Variants of a minibinder against a nucleoside-triphosphatase

The target is the cancer-related nucleoside-triphosphatase from Amniota.

Target sequence: MATHVFLTGPPGIGKTTLIRKAAEILKSSGIPIDGFYTEEVRESGRRTGFDVVTLNGRRGILSRVGSGHSAARHEYRVGQYVVDLASFEQLALPLLRNTDFDSSSVKKVCIIDEVGKMELFSQTFIQAVQQILNGSGTVILGTIPVPKGKPLRLVEEIRNRKEVKVFSITRENRDDILQEVVTAVQNCLK

Starting binder sequence: NPEEFDYDSEANVAELAAFLAENFRGYTREELRAYFLDEMFEAESPEEIRYYRRVMLRMLRNQ

All structures and outcomes described here are computed predictions, not measurements.

The mutant F19R+L20Q+N23H+Y51W retains about the predicted affinity of the starting design, which remains the template, the best design so far. R19 pairs with target E156 but also approaches target R159, so attraction and repulsion may cancel. Q20 trades packing on target V146 for a hydrogen bond to the target's P147 backbone, while H23 picks up V146 and W51 stays against target G149.

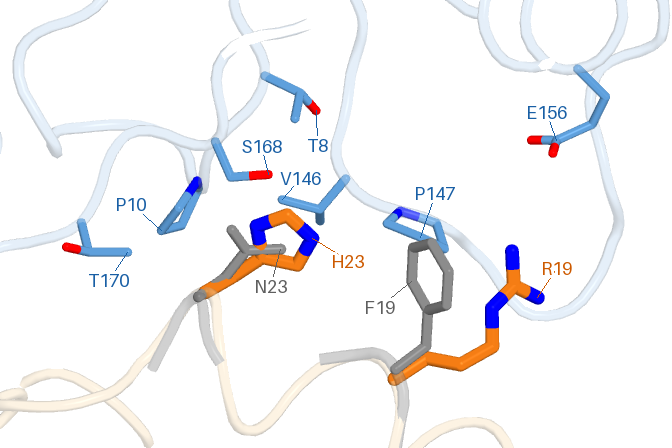
N23H and F19R near target P10, V146, P147 and E156, with old side chains gray, new ones orange and target residues blue. Throughout, dashed lines are the polar contacts of just the one model drawn; the description keeps to bonds found in a majority of the models.

Modelling N23E suggests essentially unchanged binding. The side chain leaves target P10 to lie against target V146 and hydrogen-bond with S168, apparently an even exchange. The template stays.

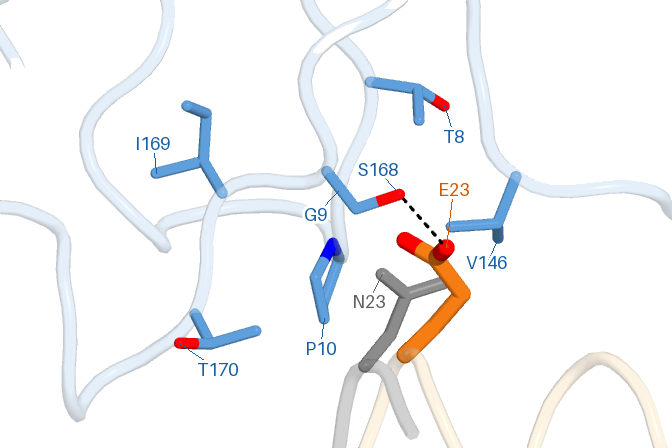
N23E beside target P10, V146 and S168.

With Y7V+F19E+F24I+Y27T, the binder is predicted to bind less readily. Four aromatic rings disappear that had covered target G149, P147, R159, P10, I13 and R171. Lost packing is a plausible cause, but the mutant cannot be placed reliably and no single mutation can be blamed.

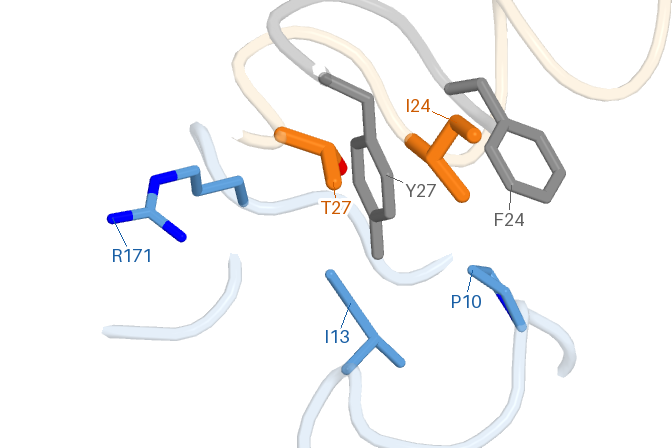
Y27T and F24I with target P10, I13 and R171.

Under A43G, predicted binding is better, and this mutant becomes the template. Alanine only grazes target G79, whereas glycine makes a main-chain hydrogen bond with target Q80, perhaps because it lets the binder's loop bend more freely. The whole binder shifts, gaining hydrogen bonds to target I169 and R171 but losing contacts that include E39's salt bridge to target K148.

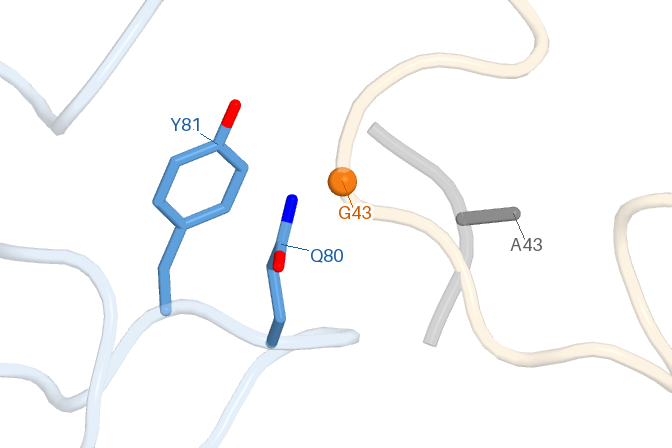
A43G near target Q80 and Y81, with the old binder laid onto the new pose.

For R25K+E31L, computed binding worsens sharply. R25 makes only glancing contact with target E172, but E31, in the second helix, forms a salt bridge with target R171 that leucine cannot supply. That loss is the likelier cause, although the mutations come together and yield no dependable pose.

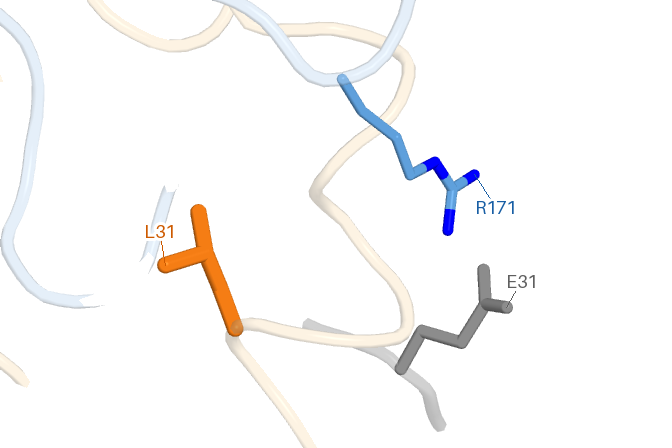
E31L and target R171, with the mutant laid onto the template's pose.

R25K+E42D+G43T+E44R is expected to weaken binding. In the template, E42 and G43 hydrogen-bond to the target backbone at R47 and Q80, and E44 pairs with target K148. The new arrangement is uncertain, but reversing that charge and restricting the loop with a branched threonine could both contribute.

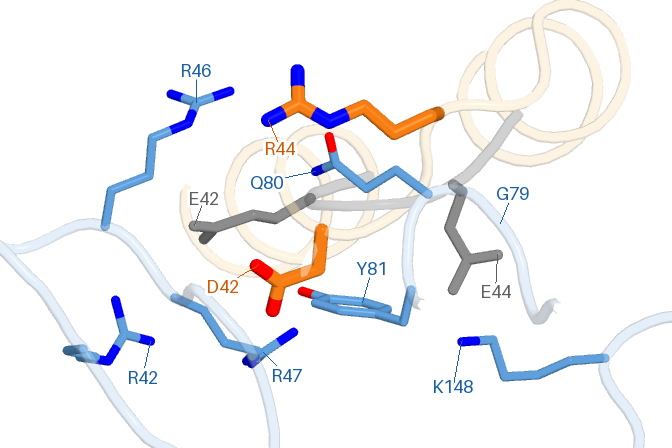
E42D and E44R near target R47, Q80 and K148, with the mutant laid onto the template's pose.

The predicted affinity of F5A+E22L+G43Q+E48R falls far below the template's. The mutant removes a ring from target G149 and K150, replaces the loop glycine and reverses a charge paired with target K117; E22 had only brushed target T170. Without a trustworthy pose, these effects cannot be separated.

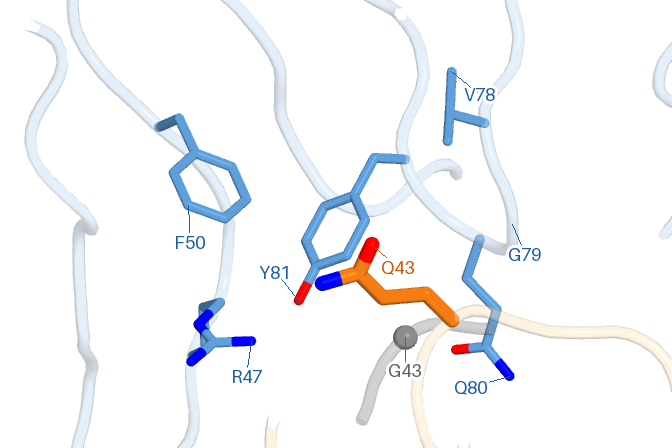
G43Q near target G79, Q80 and Y81.

Modelling E44N suggests poorer binding. The neutral amide gives up the salt bridge to target K148 and scarcely reaches target K117. As the binder shifts, N23 and Y35 lose hydrogen bonds to the target backbone, and new packing by binder L16 and Y51 seemingly fails to compensate.

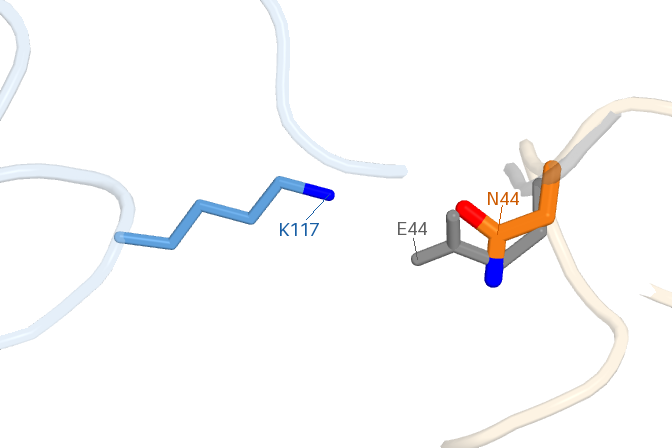
E44N and target K117, with the old binder laid onto the new pose.

Carrying F5Y+G43A+E44N+Y51F, the binder is predicted to bind more readily, and it becomes the template with alanine restored at 43. The pose shifts, and N44 now hydrogen-bonds to the backbone of target R77 and G79. Y5 keeps the packing on target G149 and K150, and F51 settles against G149. Since E44N alone is unfavorable, its value appears to depend on the accompanying mutations.

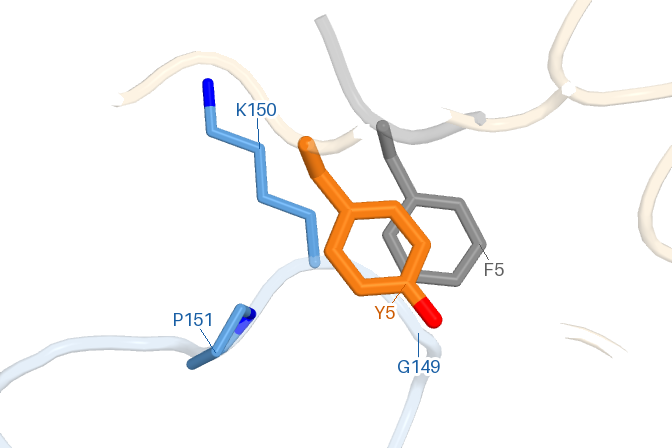
F5Y against target G149, K150 and P151.

Under L16R, predicted binding is far worse. Leucine, in the first helix, rests on target P147, and arginine touches both P147 and K148, so lost contact is not the explanation. More likely, a positive charge is costly in a nonpolar contact next to a lysine.

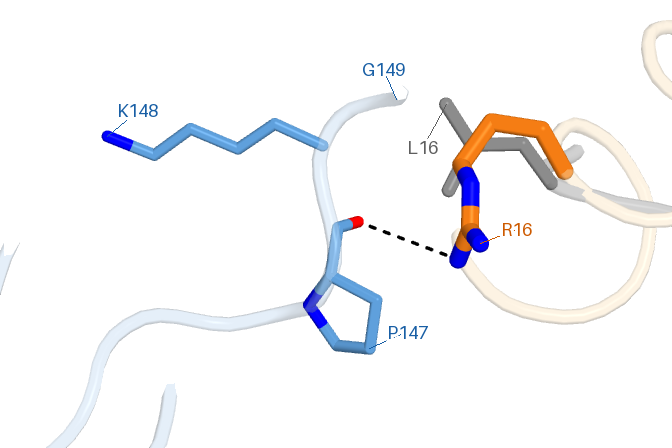
L16R beside target P147, K148 and G149.

For E47A, computed binding holds, and the template is kept. Neither side chain at this third-helix position makes lasting contact with the target, which fits the lack of effect.

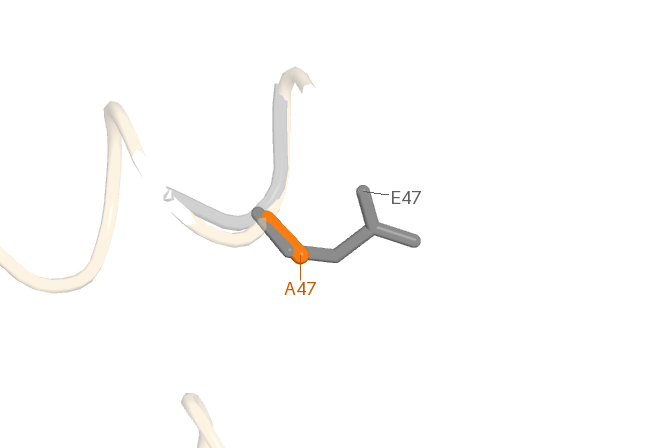
E47A, with no target residue close enough to be drawn.

G26Q+Y35L is expected to weaken binding greatly. Position 26 loses its backbone hydrogen bond to target R171, and the side chain at 35 leaves target P11 for V146. Binder L16, L20 and N23 also lose packing, despite a new salt bridge from E39 to target K117. Either the glycine's flexibility or the ring's fit against proline may help seat the binder.

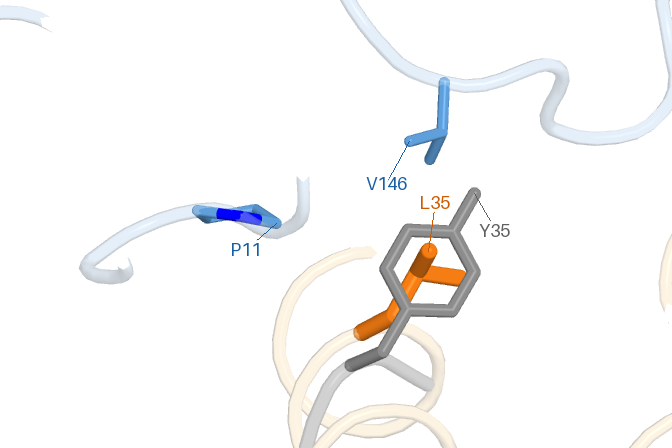
Y35L near target P11 and V146, with the old binder laid onto the new pose.

The predicted affinity of F19Q improves on the template's, and the mutation is carried forward. Phenylalanine hardly reaches target P147 in this template, whereas glutamine packs against it, and binder Y5 gains a hydrogen bond to the target's G149 backbone. A slimmer, flexible side chain may fit this spot more easily.

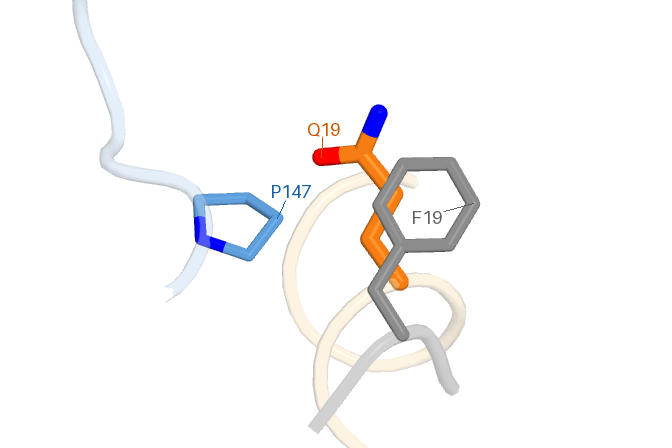
F19Q beside target P147.

Modelling Y5R+E48D suggests poorer binding. Y5 lies along target G149, K150 and P151, while arginine finds no stable partner, possibly repelled by the lysine. The shorter D48 moves its salt bridge from target K117 to K150. Binder Y7 gains packing on G149 and K150, apparently too little to offset the changes.

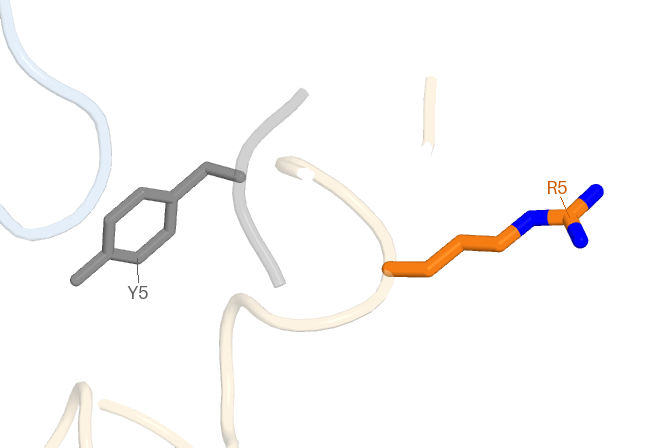
Y5R, with the old binder laid onto the new pose and no target residue close enough to be drawn.

With Y7W, the binder is predicted to bind much as before. The larger ring rests on target G149 and K150, where tyrosine only skims K150. The added contact brings no evident gain, and the template stands.

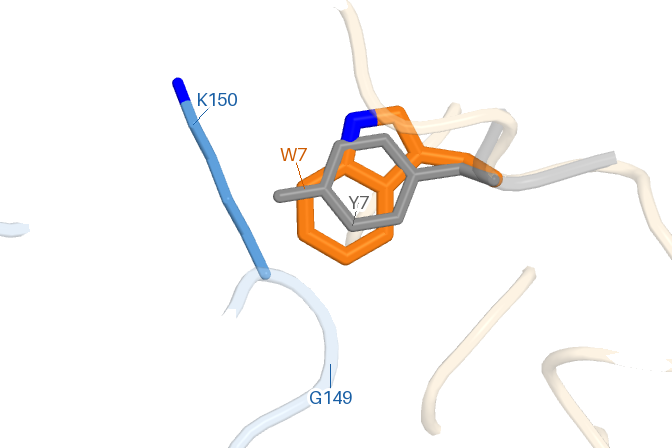
Y7W against target G149 and K150.

Under Y52E, predicted binding is essentially unaffected. Tyrosine hydrogen-bonds to the target's G149 backbone and glutamate makes no persistent contact, so that bond seems dispensable. The template keeps Y52.

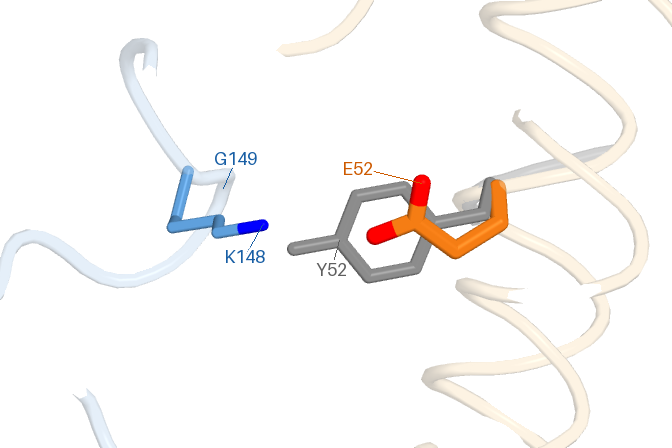
Y52E near target K148 and G149.

For Y5V+L20F, computed binding worsens greatly. Valine keeps only target K150 among the tyrosine's partners, and F20 loses leucine's packing on target V146. Binder L16 and Q19 also come away from target P147, and F51 from target G149. Too little bulk at 5, too much at 20, or both may unseat the binder from this loop.

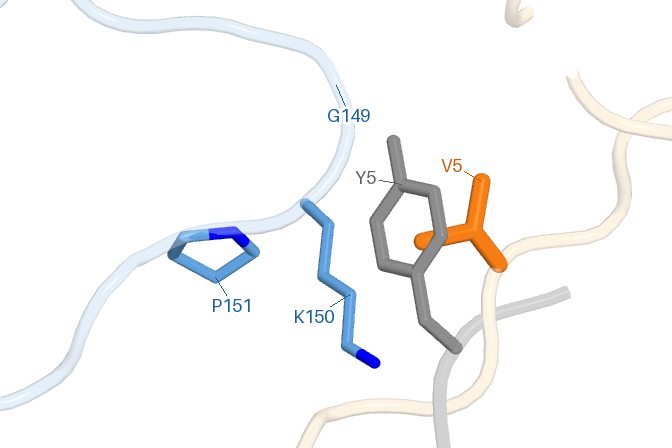
Y5V beside target G149, K150 and P151.

N23P+E48A is expected to improve binding, and it becomes the template. Proline moves position 23 from target V146 to P10, offering a nonpolar contact and perhaps a stiffer binder loop. A48 gives up the salt bridge to target K117. Binder L16 reaches target G149, Y5 loses its hydrogen bond there, and Y52 transfers its own to the target's K148 backbone. Neither mutation can be credited alone.

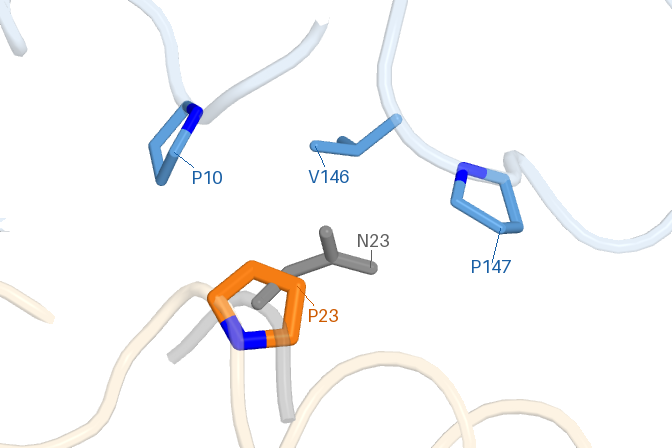
N23P near target P10, V146 and P147.

The best design overall carries F5Y+F19Q+N23P+E44N+E48A+Y51F and is predicted to bind far better than the start, with a confidently modelled interface.

Final binder sequence: NPEEYDYDSEANVAELAAQLAEPFRGYTREELRAYFLDEMFEANSPEAIRFYRRVMLRMLRNQ

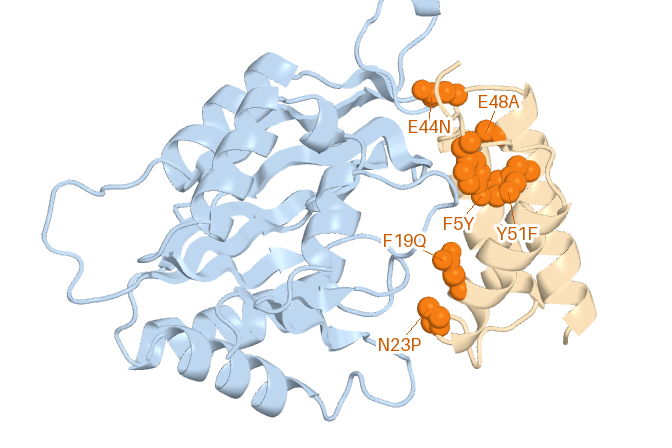
The final complex, with the target pale blue, the binder pale orange and side chains that differ from the start as orange spheres.

The predictions favor a binder that covers the target's V146 to P151 loop with uncharged side chains: an aromatic ring at 5, leucines at 16 and 20, and glutamine at 19. Target P10 and P11 are met by the rings of binder P23, F24, Y27 and Y35, although position 23 also accepts polar residues. Binder F41, E42 and N44 hydrogen-bond to the target backbone between R77 and Q80, with asparagine at 44 favored only in combination. The binder's acidic E31, D38 and E39 pair with target R171, R47 and K148.

The clearest thing to avoid is arginine at binder position 16. Combined mutants also argue, less directly, against removing the rings at 5, 24, 27 and 35, replacing G26 or E31, or putting bulkier residues at 20 or 43. Positions 7, 47 and 52 tolerate the single mutations tried, with no predicted gain.